# Substitutions in an antibody Fv against a Pseudomonas DUF1652 protein

The target is a DUF1652 domain-containing protein from Pseudomonas, and the binder is an antibody Fv. All structures here, and all verdicts on binding, are computed rather than measured.

Target sequence: MTLTTGDISRLFEIYMPAYACEASRMADGTVTLQFINKANRDVVTLPSLPTVQLSSAPAIKKLSKSLNEEFAVAIARRGVGA

Starting design: VH: QVQLVQSGAEVKKPGSSVKVSCKASGGSSYILHIHWVRQAPGQGLEWMGEIRPLYESKDYNQRFKGRVTITADESTSTAYMELSSLRSEDTAVYYCARSFVYMIGSYLNIWGQGTLVTVSS VL: DIVMTQTPLSLSVTPGQPASISCRSSQSLLDSNGNTLLHWYLQKPGQSPQLLIYEVSNRDSGVPDRFSGSGSGTDFTLKISRVEAEDVGVYYCMQSLQAPPTFGQGTKLEIK

Co-folded model of the target and the binder:
Amino acid sequence: MTLTTGDISRLFEIYMPAYACEASRMADGTVTLQFINKANRDVVTLPSLPTVQLSSAPAIKKLSKSLNEEFAVAIARRGVGA
Amino acid sequence: QVQLVQSGAEVKKPGSSVKVSCKASGGSSYILHIHWVRQAPGQGLEWMGEIRPLYESKDYNQRFKGRVTITADESTSTAYMELSSLRSEDTAVYYCARSFVYMIGSYLNIWGQGTLVTVSS
Amino acid sequence: DIVMTQTPLSLSVTPGQPASISCRSSQSLLDSNGNTLLHWYLQKPGQSPQLLIYEVSNRDSGVPDRFSGSGSGTDFTLKISRVEAEDVGVYYCMQSLQAPPTFGQGTKLEIK
Repeated sequence: MTLTTGDISRLFEIYMPAYACEASRMADGTVTLQFINKANRDVVTLPSLPTVQLSSAPAIKKLSKSLNEEFAVAIARRGVGA
Repeated sequence: QVQLVQSGAEVKKPGSSVKVSCKASGGSSYILHIHWVRQAPGQGLEWMGEIRPLYESKDYNQRFKGRVTITADESTSTAYMELSSLRSEDTAVYYCARSFVYMIGSYLNIWGQGTLVTVSS
Repeated sequence: DIVMTQTPLSLSVTPGQPASISCRSSQSLLDSNGNTLLHWYLQKPGQSPQLLIYEVSNRDSGVPDRFSGSGSGTDFTLKISRVEAEDVGVYYCMQSLQAPPTFGQGTKLEIK
């Protein structure tokens, strides 16, 4: 099953509604994710992820849950990301 | 609220191996980025290696010359560190610690309670 | 490996007085994004290390403002403006610019 970058972005936005997500496929086949906090416009980038981590909605849901937890800590500290 | 809970103390003989576990609890997180650091009695801190399951990568301190193996089990949210060919100078407290997966050059923001490994003949 | 050198290795401080700990790296800790990857940890007696300050001068959540960090390049300082009894322990600096991350030898702070 191969998700498009549009599908990946949409799924992350469903599971992480505080963020806009832009997924980009790299020349080596990996995917770079850019998350933009809707409230303050802070940007967090996960570069060059192996596509196996993004191969299905369940995989993206699992990753989203962990990223929500990390980003919540980062917001509390301020200045994380761009 | 996320905590790293390590396995209990161990007493080992020289030449054997030890495997220490580190379970992430209190959150939903898969293990994203775990480091292992040890501290010999009365001594400072020494980094042993790291695992980043999301990127399918590991890195080891060359001082251990391949004696260290770090693994993770996503289904149990548990990381493991195995040290082989134990020597008496491997007697130390072994810590796991977490850093953020999205930050390059991350600092260690959450530490486990430590696991004492005693190597004696 | 980047060598981290702390001075002093031990200090004894009267409560309410300031303390200062120096950390020097064998090479610059400035990364290509303009961040300086030098961090401070406190290990209280019988406890695991805990993060105090990240990236030179940023206090971790819950760290009192009497703790401050400064420096650049290869020279860094942790200051405690007024030492309290709860500040006892061993302070470590750490670089995370290059693998392997490395720590200073530690500075033991005691109350006089």

Numbering is sequential along each chain. Binder residues are marked heavy or light, and all others belong to the target.

The starting design sits across the target's helices and an adjoining strand and loop. In CDR-H3, heavy Phe100, Val101 and Tyr102 gather around target Glu70, with the tyrosine reaching target Val44, Leu46 and Phe71. In CDR-H2, heavy Leu54, Tyr55 and Glu56 cover target Leu49, Pro50, Gln53 and Leu63. Salt bridges join heavy Glu74 to target Lys62 and light Asp60 to target Arg77. Each round builds on the best design so far, the parent sequence.

## 1. Heavy I31V

The binder bearing heavy I31V outperforms the parent sequence in the prediction and is carried forward. In CDR-H1, heavy Ile31 has no lasting contact, whereas valine lies against target Gln53, Lys62 and Leu63 and makes a backbone hydrogen bond to Ser66. The smaller side chain may let the loop settle closer.

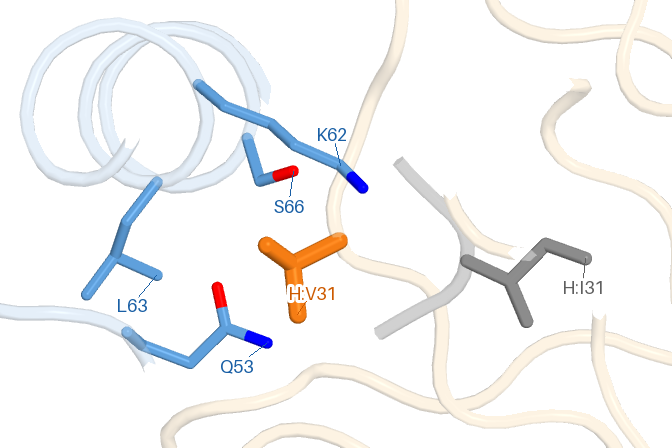
Heavy I31V near target Gln53, Lys62, Leu63 and Ser66, with the old binder overlaid on the new pose (old side chain gray, new orange, target blue). Only one of the repeated predictions is pictured each time, with dashes for its possible hydrogen bonds; the text follows the consensus of the predictions, so the two can differ.

## 2. Heavy Y55L / light Y54L

Heavy Y55L / light Y54L appears to impair modelled binding severely. In the parent sequence, heavy Tyr55 hydrogen-bonds to the backbone of target Pro47, and light Tyr54, in the framework, to target Arg77. Leucine side chains can make neither bond, a possible cause, but the variant cannot be placed reliably.

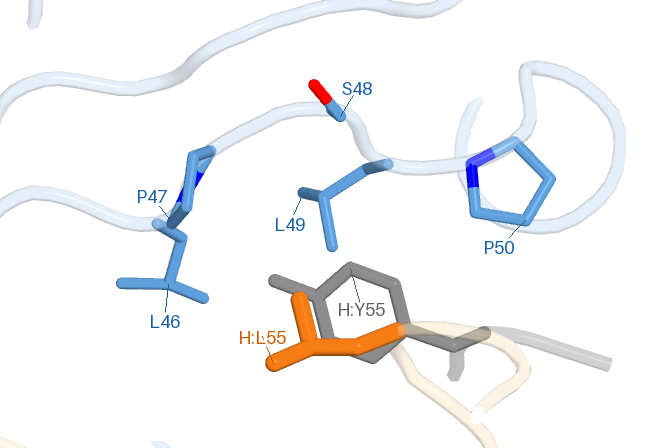
Heavy Y55L beside target Leu46 through Pro50.

## 3. Heavy Y102F/M103I/N109F

The heavy Y102F/M103I/N109F variant gains predicted affinity and becomes the parent sequence. Within CDR-H3, heavy Phe102 keeps the tyrosine's partners and adds target Ala74. Heavy Phe109, unlike the asparagine, meets target Val73 and Arg77, with a backbone hydrogen bond to the latter. Light Ser61 also engages that arginine, while heavy position 103 stays uninvolved. Broader nonpolar coverage of the helix plausibly helps, though no substitution is isolated.

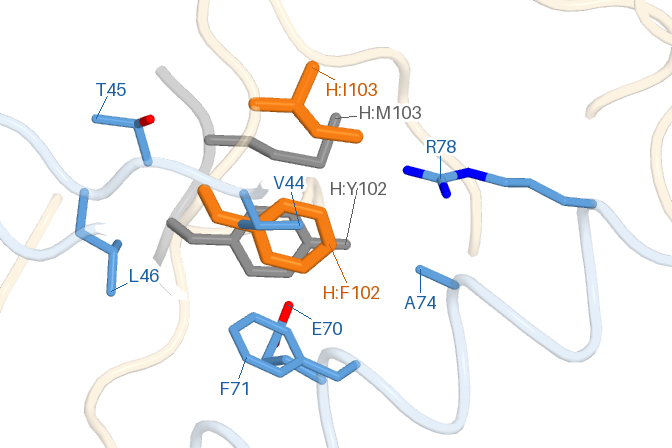
Heavy Y102F/M103I with target Val44, Leu46, Glu70, Phe71 and Ala74.

## 4. Heavy L32M/R98K

The heavy L32M/R98K variant's computed affinity probably stays level with the parent sequence, which is retained. Lysine preserves the salt bridge from heavy Arg98, in CDR-H3, to target Glu70. Methionine loses only the glancing contact of heavy Leu32 with that glutamate.

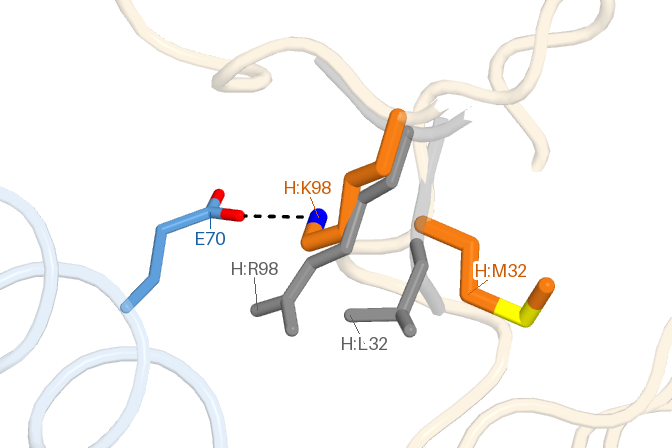
Heavy L32M/R98K around target Glu70.

## 5. Heavy Y55V/E56L

The binder bearing heavy Y55V/E56L is predicted to underperform the parent sequence by a wide margin. Heavy Val55 still meets target Leu49 but loses Ser48 and the hydrogen bond to Pro47. Heavy Leu56 rests on target Pro50, which the glutamate only grazes. Losing the tyrosine's reach and hydroxyl seems the likelier cost.

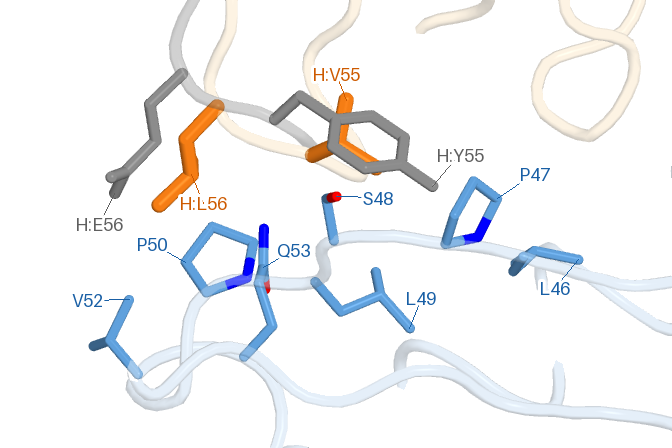
Heavy Y55V/E56L along target Pro47, Ser48, Leu49 and Pro50.

## 6. Heavy H33D/E56R

Heavy H33D/E56R appears to have no effect on predicted binding and is not kept. Heavy position 33 has no stable partner either way, and heavy Arg56 skims target Pro50, Val52 and Gln53 as the glutamate does. The salt bridge from heavy Glu74 disappears without evident penalty.

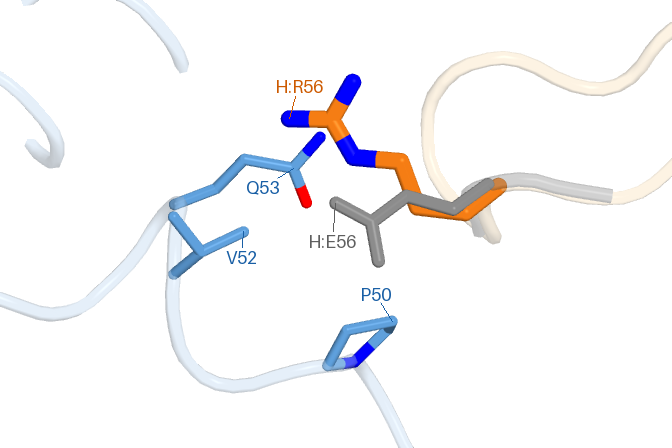
Heavy E56R near target Pro50, Val52 and Gln53.

## 7. Heavy S28R/Y55V/F102Y

The heavy S28R/Y55V/F102Y variant loses much of its predicted affinity. It replaces heavy Ser28, which hydrogen-bonds to target Glu69, again removes heavy Tyr55, and returns a hydroxyl to the largely nonpolar site around heavy position 102. No dependable complex emerges, so the cause remains open.

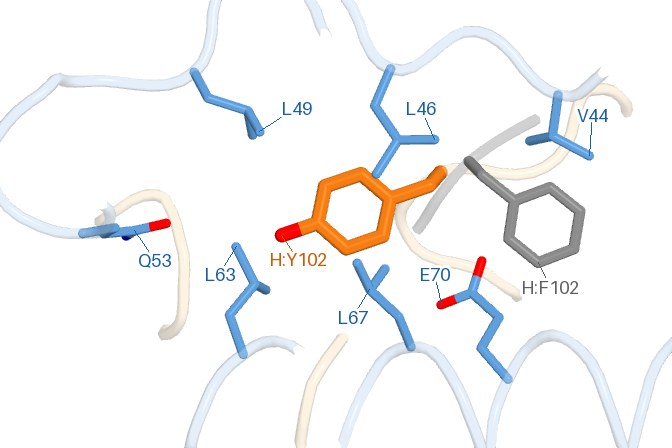
Heavy F102Y with target Val44, Leu46, Leu67 and Glu70.

## 8. Heavy F100R / light S61W

The heavy F100R / light S61W variant's modelled affinity probably sinks far below that of the parent sequence. Heavy Arg100 keeps target Ala74, loses Val73 and brings positive charge near Arg77. In CDR-L2, light Trp61 retains the serine's contacts and adds target Ala76 and Gly79. Repulsion and lost hydrophobic contact may outweigh those additions.

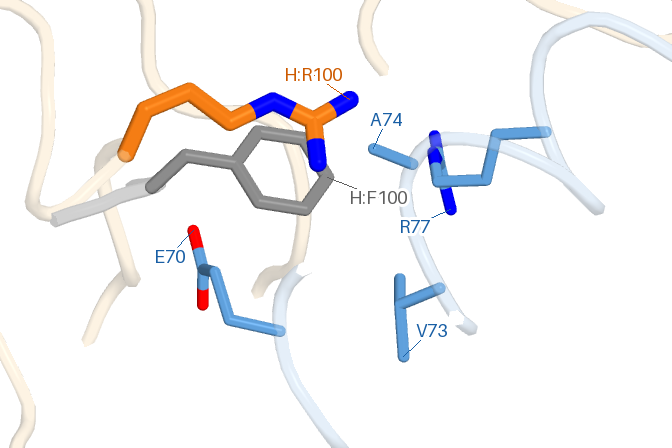
Heavy F100R facing target Glu70, Val73, Ala74 and Arg77.

## 9. Heavy R98F/F109N

The binder bearing heavy R98F/F109N falls far short of the parent sequence in the prediction. Heavy Phe98 cannot form the salt bridge to target Glu70. Heavy Asn109 keeps the backbone hydrogen bond to target Arg77 but not the ring's contacts with Val73 and Arg77. Either loss could contribute.

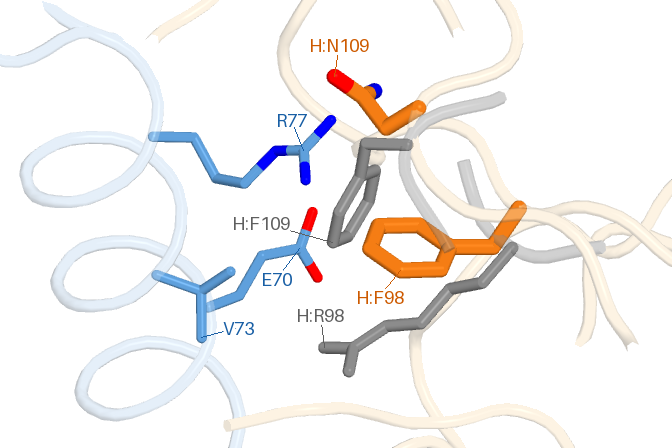
Heavy R98F/F109N with target Glu70, Val73 and Arg77.

## 10. Heavy L32F / light Y54R/S61T

Heavy L32F / light Y54R/S61T appears to leave computed binding unchanged, and the parent sequence stays. Light Thr61 preserves the serine's backbone pairing with target Arg77, and heavy Phe32 finds no regular partner. Light Arg54 sits near target Arg78, which the tyrosine only brushes, yet these like charges bring no evident net cost.

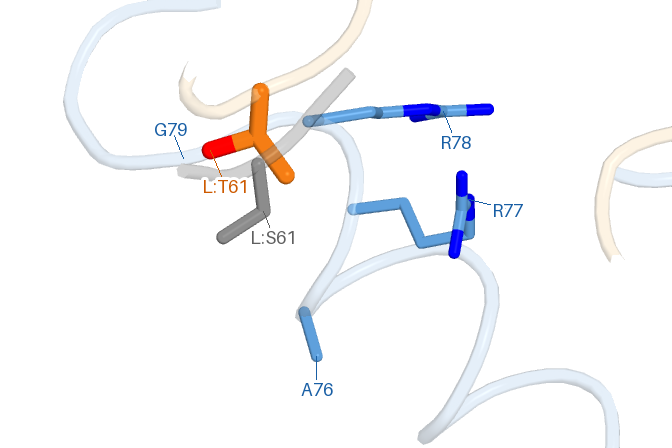
Light S61T beside target Ala76 through Gly79.

## 11. Heavy L54G

The heavy L54G variant suffers a large loss of predicted affinity. Heavy Leu54 nestles among target Leu49, Gln53 and Leu63, whereas glycine hardly reaches the surface. Contacts from heavy Glu74 and Val101 also drop away. This lone substitution shows that the leucine matters, probably by filling a hydrophobic patch.

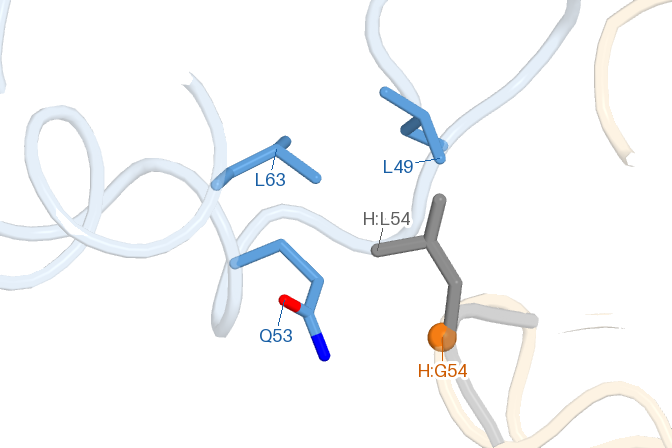
Heavy L54G opposite target Leu49, Gln53 and Leu63.

## 12. Heavy R98H/F109Q / light Y54W

The heavy R98H/F109Q / light Y54W variant's computed affinity probably drops far below that of the parent sequence. Heavy His98 loses target Glu70, and heavy Gln109 loses target Val73 and Arg77. The binder shifts, and heavy Tyr55 gives up its hydrogen bond. Light Trp54 now leans on target Arg77, apparently too little to compensate.

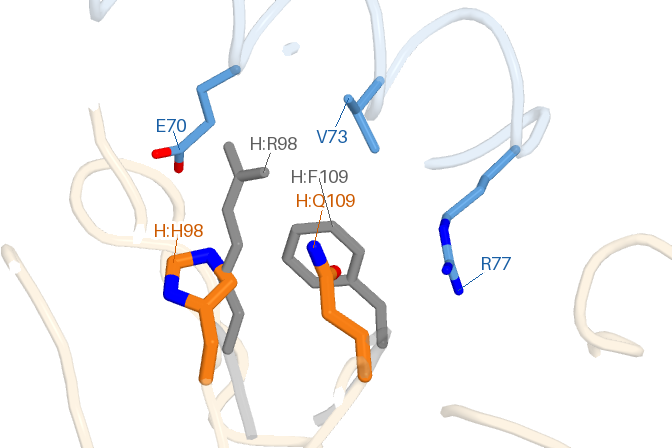
Heavy R98H/F109Q with target Glu70, Val73 and Arg77.

## 13. Heavy Y30I

The binder bearing heavy Y30I is predicted to perform like the parent sequence, which stays in place. In CDR-H1, heavy Tyr30 has no persistent partner, while isoleucine reaches target Gln53. Added contact does not by itself mean a better design.

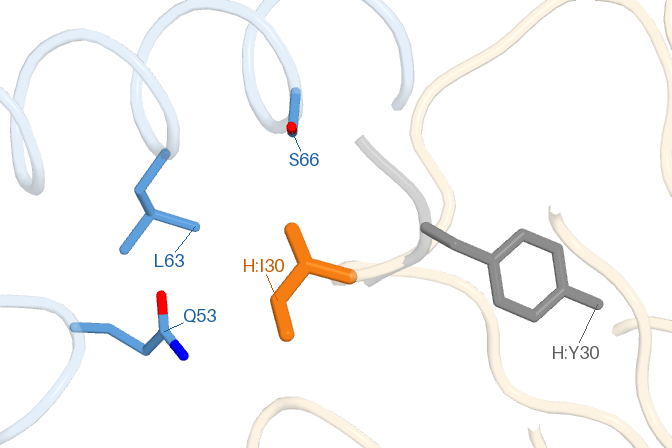
Heavy Y30I near target Gln53, Leu63 and Ser66.

## 14. Heavy S29R/L54V / light D60I

Heavy S29R/L54V / light D60I appears to weaken modelled binding greatly. It enlarges heavy Ser29 beside target Ser66, shortens heavy Leu54, and removes the charge pairing light Asp60 with target Arg77. Each could hurt, but the variant's placement is too uncertain to interpret.

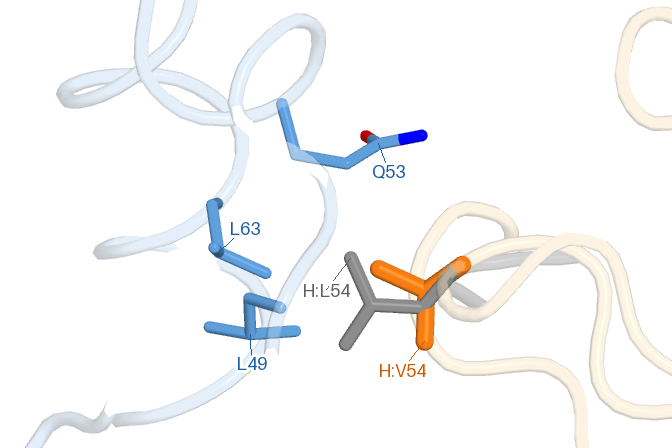
Heavy L54V with target Leu49, Gln53 and Leu63.

## 15. Heavy Y55D/E56D/F102W

The heavy Y55D/E56D/F102W variant loses predicted affinity sharply. Heavy Trp102 keeps the phenylalanine's partners. Heavy Asp55, however, trades the tyrosine's hold on target Pro47, Ser48 and Leu49 for Pro50, and heavy Asp56 disengages. This points to CDR-H2, although the bulkier tryptophan is not cleared.

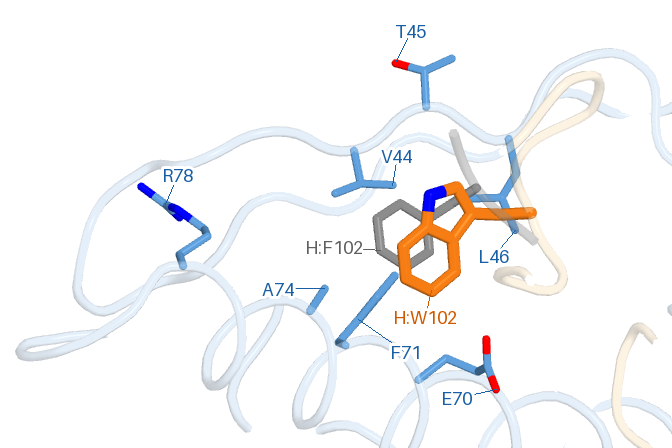
Heavy F102W among target Val44, Leu46, Glu70, Phe71 and Ala74.

## 16. Heavy L32P/E56R/F102Y

The heavy L32P/E56R/F102Y variant's expected affinity probably sinks below that of the parent sequence. Heavy Tyr102 keeps the same neighbors, heavy Arg56 meets target Val52, and heavy Pro32 loses a marginal contact with target Glu70. The contacts offer no clear explanation; proline's rigidity or a buried hydroxyl might be responsible.

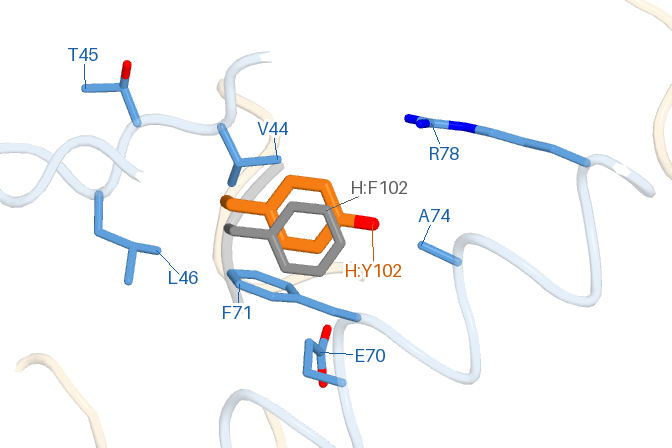
Heavy F102Y among target Val44, Leu46, Glu70, Phe71 and Ala74.

## 17. Heavy L54Q/E56D/R98F

The binder bearing heavy L54Q/E56D/R98F badly underperforms the parent sequence in the prediction, and its position is unresolved. Making heavy Leu54 polar and removing the charge of heavy Arg98 are plausible causes, consistent with rounds 11 and 9. Heavy Glu56 has little contact to lose.

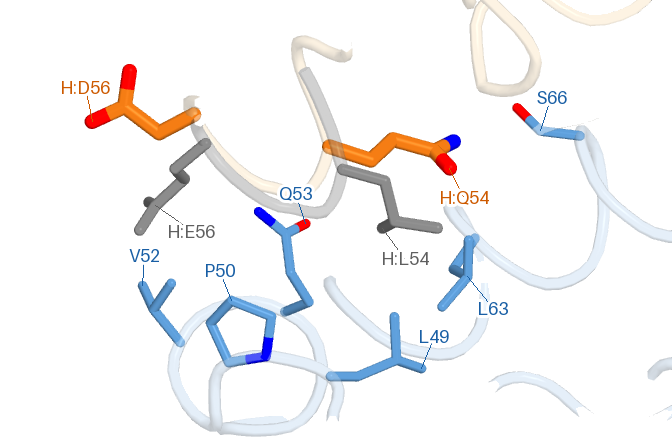
Heavy L54Q/E56D overlaid on the earlier design's pose, near target Leu49, Pro50, Gln53 and Leu63.

## 18. Heavy Y30I/R98K

Heavy Y30I/R98K appears to improve predicted binding and is carried forward. Heavy Lys98 keeps the salt bridge to target Glu70, and heavy Ile30 just grazes target Glu69. Heavy Ser29 gains target Lys65 and a backbone hydrogen bond to Glu69, heavy Val31 gains target Glu70, and heavy Glu74 loses its salt bridge. Neither substitution helps in its earlier setting (rounds 4 and 13), so together they may reseat CDR-H1.

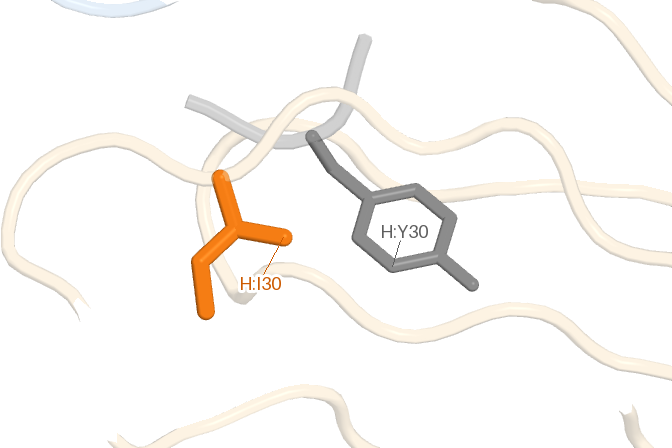
Heavy Y30I, with the old binder overlaid on the new pose and no target residue near enough to draw.

## What this target wants from a binder

The best design comes from round 18. It carries heavy Y30I/I31V/R98K/Y102F/M103I/N109F and is predicted to bind far better than the start.

Final design: VH: QVQLVQSGAEVKKPGSSVKVSCKASGGSSIVLHIHWVRQAPGQGLEWMGEIRPLYESKDYNQRFKGRVTITADESTSTAYMELSSLRSEDTAVYYCAKSFVFIIGSYLFIWGQGTLVTVSS VL: DIVMTQTPLSLSVTPGQPASISCRSSQSLLDSNGNTLLHWYLQKPGQSPQLLIYEVSNRDSGVPDRFSGSGSGTDFTLKISRVEAEDVGVYYCMQSLQAPPTFGQGTKLEIK

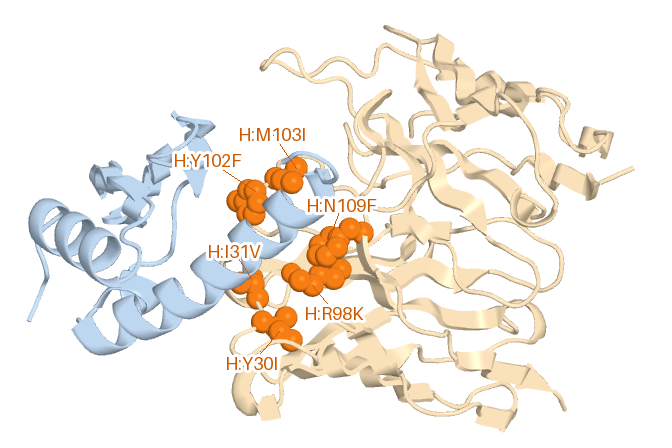
The final complex, with the target pale blue, the binder pale orange and side chains changed from the start as orange spheres.

The predictions favor a hydrophobic CDR-H3, with phenylalanine at heavy 100, 102 and 109 covering target Val44, Leu46, Phe71, Val73, Ala74 and Arg77. Beside it, they favor lysine or arginine at heavy 98 to pair with target Glu70. In CDR-H2, they favor leucine at heavy 54 against target Leu49 and Leu63, and tyrosine at heavy 55 to hydrogen-bond to the Pro47 backbone. Small heavy Ser29 and Val31 lie along the target helix, while light Asp60 and Ser61 hold target Arg77.

The predictions argue against stripping the side chain from heavy 54. Less directly, since these changes come in combinations, they also argue against replacing heavy Tyr55, losing the positive charge at heavy 98, placing arginine at heavy 100, or making heavy 109 polar.